# Fitting a minibinder to a viral ATPase domain

How does a small protein grip a surface where greasy and charged groups sit side by side? This site, on an ATPase AAA-type core domain-containing protein from a viral metagenome, spreads aromatic rings, amides, acids and lysines across a helix and its neighbouring loops. Our binder has 63 residues and faces it with two helices.

All structures and binding effects here are computed, and none has been tested by experiment.

Target sequence: MICASSDIAIAISSWQQYLTSEDYAYLIQFIENIKNDISNDRMIILAGPSGTGKSTIVEHISSYLGDELCGNCPMSGELIYDETIKKLGIFQGIDEISRSKKNNQAIINFIKYKQSFIAQTNHIERVNANLLQYSKVIMMTHVF

Starting binder: SLSKEQLIQIPERMREIIRASGGRPSKAQRKENKRLMNLFNRAANAADGIDGTISADDLAFFN

Backbone model:
């Protein structure tokens, strides 16, 4: 029988194998802030090609925080919304959403007012520069 | 324009609606959350001096 917190702790500890010490420490503090109801001042963007662990990190975070704290944000169309705004908003892709000035500003507004987000992108160059000013970009370079 | 405290209330209200629905909001709840989202973005833009106005109807939200 695997204890969910023990398995999750091992999975999160393994991030040290392919993140820098700085990025690892930032990401740990980010998810601990959310768990302790402390706001983050920047969103996380995991950037890099497919197969570098972006989705795996997001899955580990979702397992650690639980469904009650995490919501899935839309990848296109209307921004945040509808049925899933929670303590952590998860963008499985942010390229399309961030192309719109309105959506981009809406994300920034939510960050300023205590909403945490994490996003993935294969194409950091497509993310709007204004959003990057409110983001911690973690470059995912390790191929598994 | 709305105060910072009032602006913080809007996302909290949206989250309350989602919690009350068990994550499956009704049509009326989704319509209300869309209104709150639009209000939040207009009010936050106005507070930053970007582009936004707050109507008397918007202020009535806070009763």
């Amino acid at each position: 029988m695997i204890c969910a917190s023990s398995d999750i702790a091992i999975a999160i500890s393994s991030w040290q194998q392919y993140l820098t010490s700085e990025d690892y420490a930032y990401l740990i503090q980010f998810i601990e802030n959310i768990k302790n109801d402390i706001s983050n001042d920047r969103m996380i963007i995991l950037a890099g090609p497919s197969g570098t662990g972006k989705s795996t990190i997001v899955e580990h975070i979702s397992s650690y925080l639980g469904d009650e704290l995490c919501g899935n944000c839309p990848m296109s169309g209307e921004l945040i919304y509808d049925e899933t705004i929670k303590k952590l908003g998860i963008f499985q892709g942010i390229d399309e959403i961030s192309r719109s000035k309105k959506n981009n500003q809406a994300i920034i507004n939510f960050i300023k007012y205590k909403q945490s987000f994490i996003a993935q992108t294969n194409h950091i160059e497509r993310v709007n520069a204004n959003l990057l000013q409110y983001s911690k970009v973690i470059m995912m370079t390790h191929v598994f | 324009s709305l105060s910072k405290e009032q602006l913080i209330q809007i996302p909290e209200r949206m989250r309350e609606i989602i919690r009350a629905s068990g994550g499956r909001p009704s049509k009326a709840q989704r319509k209300e959350n869309k209104r709150l989202m639009n209000l939040f973005n207009r009010a936050a833009n106005a507070a930053d001096g970007i582009d936004g106005t707050i109507s008397a109807d918007d202020l009535a939200f806070f009763n």

Each candidate makes one mutation in the working design, the best binder so far.

## The contacts around the target helix

How would I8E change the interaction with the target?

Result: It is predicted to strengthen it greatly. Ile8, on binder helix 1, only grazes the target's Tyr113. Glutamate rests against both Tyr113 and the neighbouring Lys114, and forms a salt bridge with the lysine. I8E joins the working design.

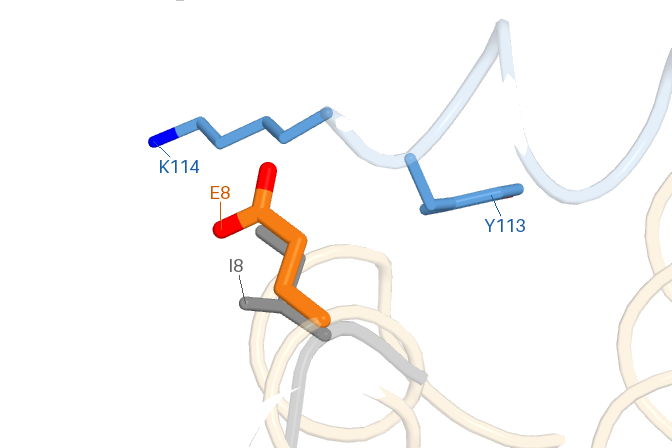
I8E, with the old side chain in gray, the new one in orange, and target Tyr113 and Lys114 in blue. In every panel, a dashed line is a polar contact in that particular model; the text follows the consensus of the predictions, so the two can differ.

What verdict would you give D48Y?

Result: Unfavourable; predicted binding falls sharply. Asp48, on binder helix 2, pairs with the target's Lys112. Tyrosine is bulky and uncharged, so it cannot replace that salt bridge, and the variant has no reliable modelled placement.

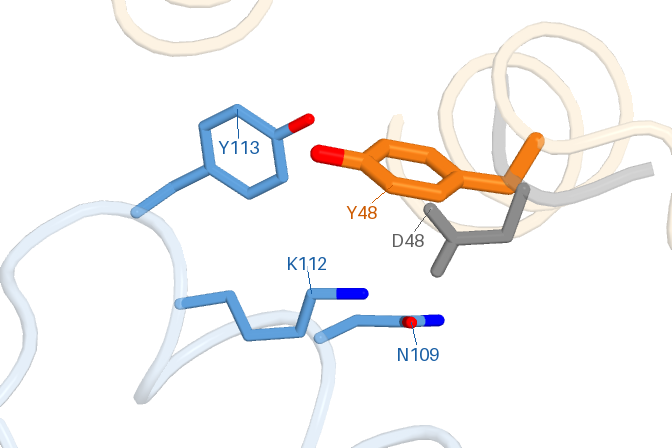
D48Y laid onto the earlier design's pose, with target Asn109, Lys112 and Tyr113.

Is the N45H candidate a stronger or weaker binder than the working design?

Result: Much weaker, by prediction. Asn45, on helix 2, hydrogen-bonds to the target's Asn109. A histidine ring may not reproduce the amide's geometry, though the new complex is too uncertain to tell.

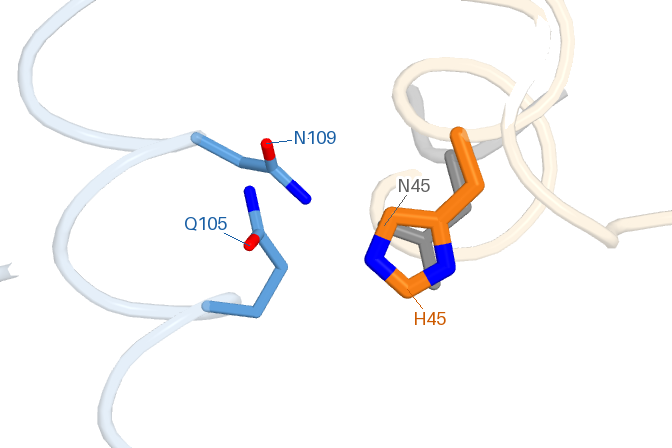
N45H beside target Gln105 and Asn109.

## The target loop and the aromatic patch

Would the binder bind better or worse after I18R?

Result: Worse, the model suggests. Ile18, on helix 1, lightly brushes the target's Glu83, Ile85 and Lys86. Arginine gains a salt bridge to Glu83 but brings its positive charge close to Lys86, and that repulsion may outweigh the gain.

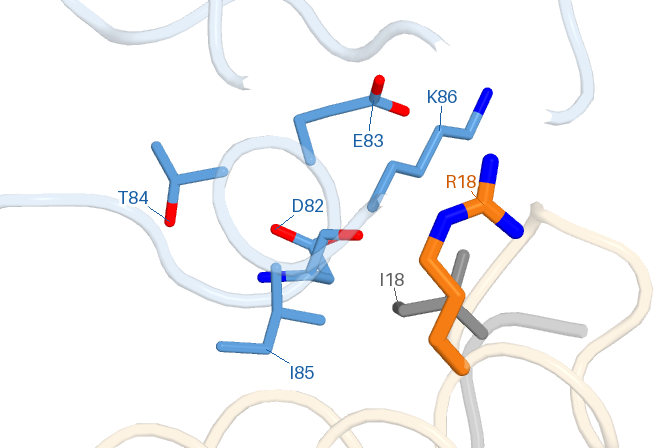
I18R beside the target stretch from Asp82 to Lys86.

How would M37F change the interaction?

Result: It is expected to strengthen it. Met37, on helix 2, touches the target's Ile80 and Phe110. Phenylalanine meets Leu79, Tyr81, Ala106 and Phe110 on the target, so its broad ring probably fills this hydrophobic patch better. M37F is carried forward alongside I8E.

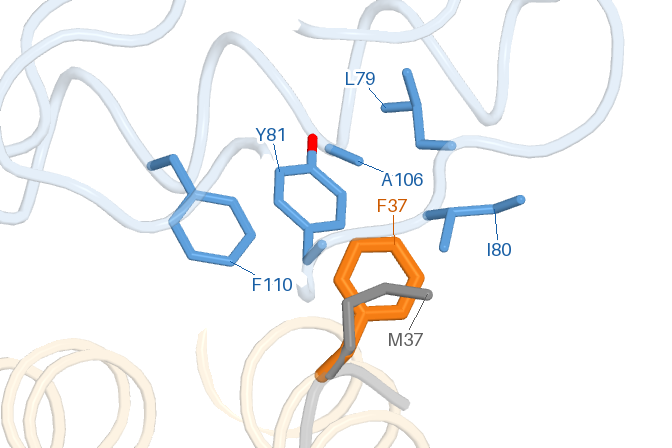
M37F among target Leu79, Ile80, Tyr81, Ala106 and Phe110.

What is your verdict on M14S?

Result: Unfavourable; computed binding drops steeply. Met14, on helix 1, lies against the target's Ile85 and Phe110. The small, polar serine instead hydrogen-bonds to target Tyr113. The binder's Glu8, Pro11 and Arg15 also lose their packing against target Lys114, Phe110 and Ile85, respectively, suggesting that the helix shifts.

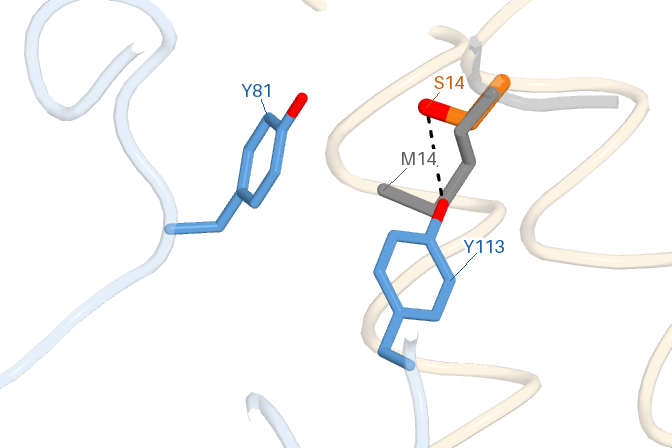
M14S with the old binder laid onto the new pose, near target Tyr81 and Tyr113.

## Along the target's Asn109, Tyr113 and Lys114

Is the E8F candidate stronger or weaker than the working design?

Result: Far weaker in the prediction. Phenylalanine still touches the target's Tyr113 and Lys114, but the salt bridge disappears, and binder Arg15 loses contact with target Lys86. With both isoleucine and phenylalanine trailing glutamate, charge seems to matter more here than greasy surface.

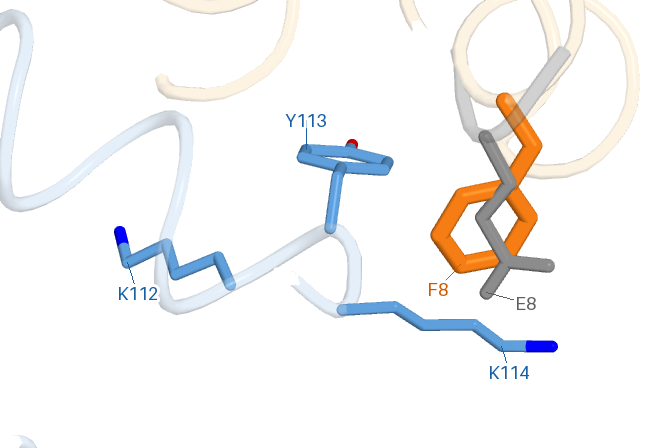
E8F beside target Lys112, Tyr113 and Lys114.

Would binding be better or worse after A44G?

Result: Much worse, as modelled. Ala44, on helix 2, sets its methyl group against the target's Asn109, which glycine scarcely reaches. A new contact between binder Ile50 and target Gln105 apparently fails to compensate. Glycine may also loosen the helix.

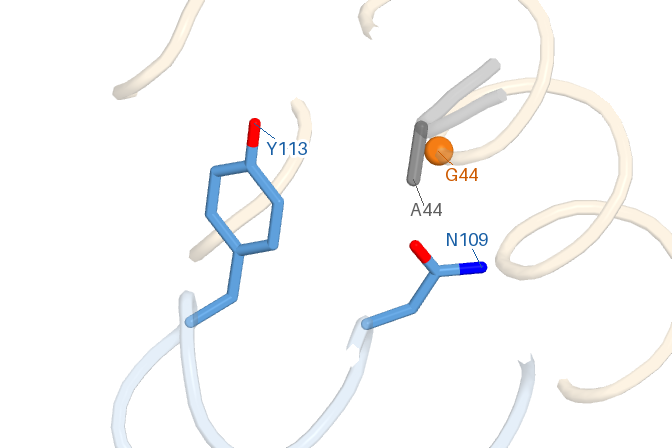
A44G opposite target Asn109 and Tyr113.

## The charged loop and the hydrophobic centre

How would I18K change the interaction?

Result: It is predicted to weaken it greatly. In the current working design, Ile18 contacts the target's Asp82 and Lys86. Lysine hydrogen-bonds to the Asp82 backbone and forms a salt bridge with target Glu83. As with arginine, new polar contacts may not repay the cost of confining a long, positive side chain here.

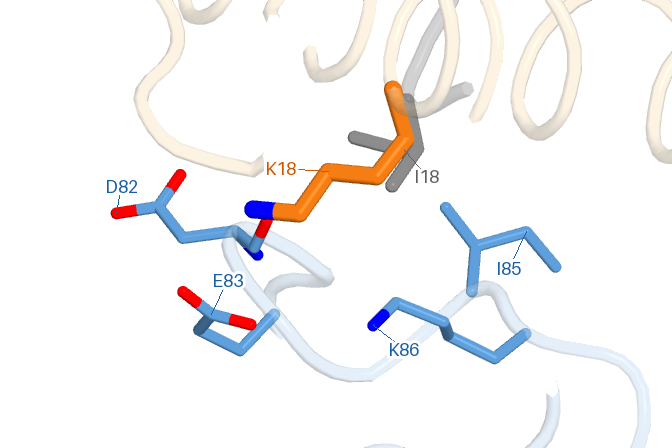
I18K near target Asp82, Glu83, Ile85 and Lys86.

What verdict would you give F40R?

Result: Unfavourable; expected binding goes far down. Phe40, on helix 2, nestles among the target's Asn109, Phe110 and Tyr113. The variant cannot be placed with confidence, but burying a charge where an aromatic ring fits is probably costly.

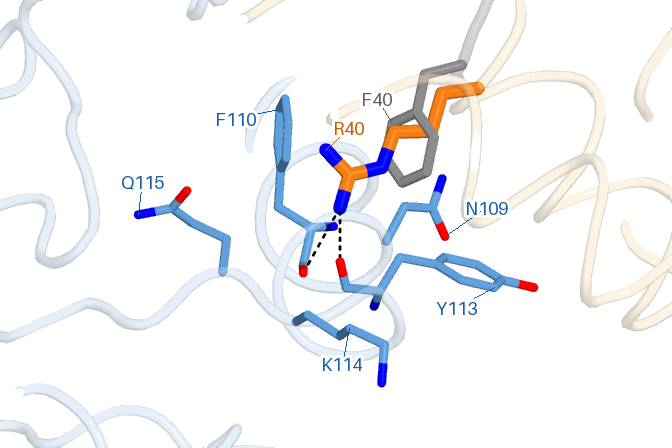
F40R with target residues including Asn109, Phe110 and Tyr113.

Does M14V make a stronger or weaker binder?

Result: A much weaker one, by prediction. No dependable bound arrangement emerges. Valine is hydrophobic but, like serine, shorter than methionine, which suggests that this position needs length to reach the target's Ile85 and Phe110.

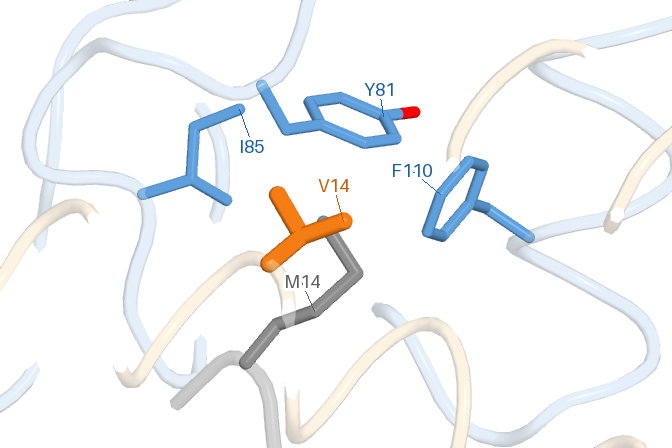
M14V near target Tyr81, Ile85 and Phe110.

## The face of the target helix

Would the binder do better or worse with N41V?

Result: Far worse, according to the model. Asn41, on helix 2, touches the target's Ala106 and hydrogen-bonds to its Asn109. Valine's side chain cannot make that bond, a plausible cause, although its own contacts remain unresolved.

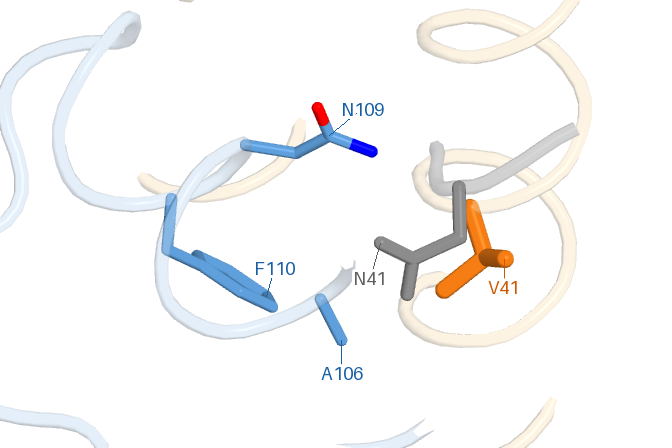
N41V beside target Ala106, Asn109 and Phe110.

What would A44I do to the interaction?

Result: It is expected to weaken it severely. The model leaves the binder's position in doubt, but branched isoleucine may crowd the target's Asn109, where alanine fits. Taken with glycine, this points to a narrow size window.

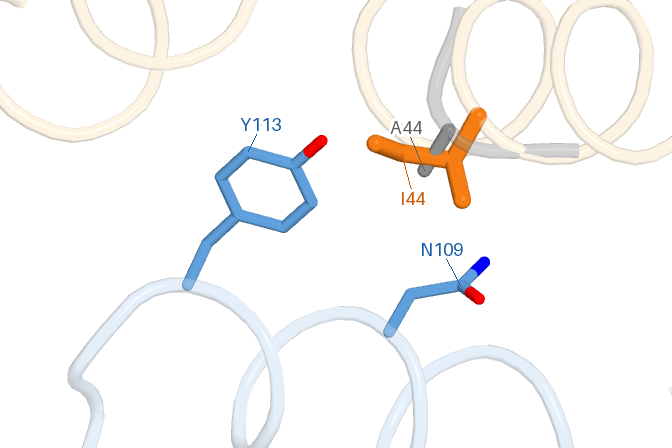
A44I opposite target Asn109 and Tyr113.

How would you judge L7Y?

Result: Unfavourable; predicted binding is much lower. Leu7, on helix 1, leans on the target's Tyr113. A larger, rigid ring may not fit there, though there is no trustworthy structure to confirm this.

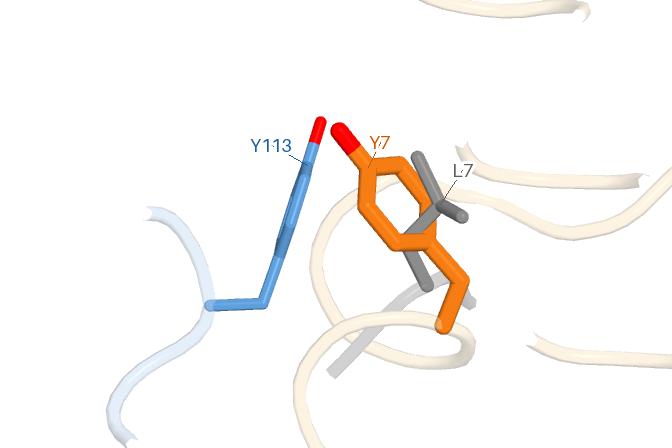
L7Y laid onto the earlier design's pose, beside target Tyr113.

## Along the target loop from Leu79 to Lys86

Is the F37I candidate stronger or weaker than the working design?

Result: Far weaker, as computed. Isoleucine keeps the target's Tyr81 and Phe110 and picks up Ile80, but gives up Leu79 and Ala106. Binder Met14 also loses touch with Phe110. Like methionine, isoleucine seems to cover this patch less well than a flat ring.

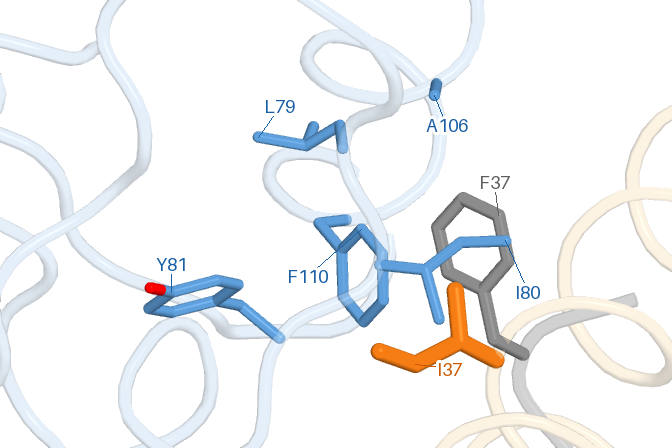
F37I among target Leu79, Ile80, Tyr81, Ala106 and Phe110.

Would binding be better or worse after I18V?

Result: Better, the model predicts. Valine keeps the contact with target Lys86 and drops the one with Asp82, which does not by itself explain the gain. Given the arginine and lysine results, a compact, neutral residue may simply suit this loop. I18V is kept.

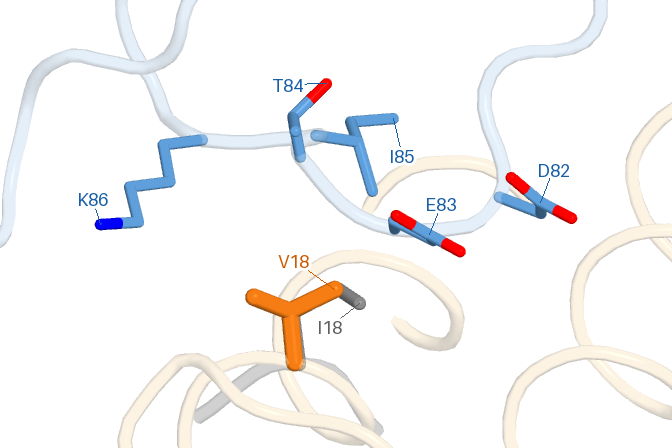
I18V beside the target stretch from Asp82 to Lys86.

## What this target wants from a binder

The best design combines I8E, M37F and I18V. Its predicted binding is far better than that of the starting binder, and its interface is modelled with confidence.

Final binder: SLSKEQLEQIPERMREIVRASGGRPSKAQRKENKRLFNLFNRAANAADGIDGTISADDLAFFN

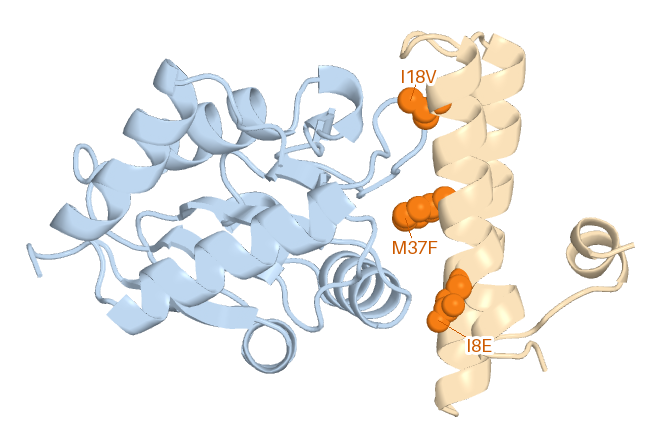
The whole final complex, with the target in pale blue, the binder in pale orange and the side chains that differ from the start as orange spheres.

The predictions favour a hydrophobic centre built around the target's Phe110. That means aromatic rings at binder positions 37 and 40, and a long, nonpolar Met14 that also reaches target Ile85. Nearby, the binder's Leu7 and small Ala44 fit against target Tyr113.

Around that centre, they favour matched polar partners. Acidic Glu8 and Asp48 on the binder pair with the target's Lys114 and Lys112, while the binder's Asn41 and Asn45 hydrogen-bond to target Asn109. At binder position 18, compact valine fares best among the residues tried.

The same predictions argue against removing those acids or amides, shortening Met14, replacing either central ring, putting tyrosine at position 7, or making Ala44 larger or smaller. They also disfavour a long, positive side chain at position 18, even when it forms a salt bridge.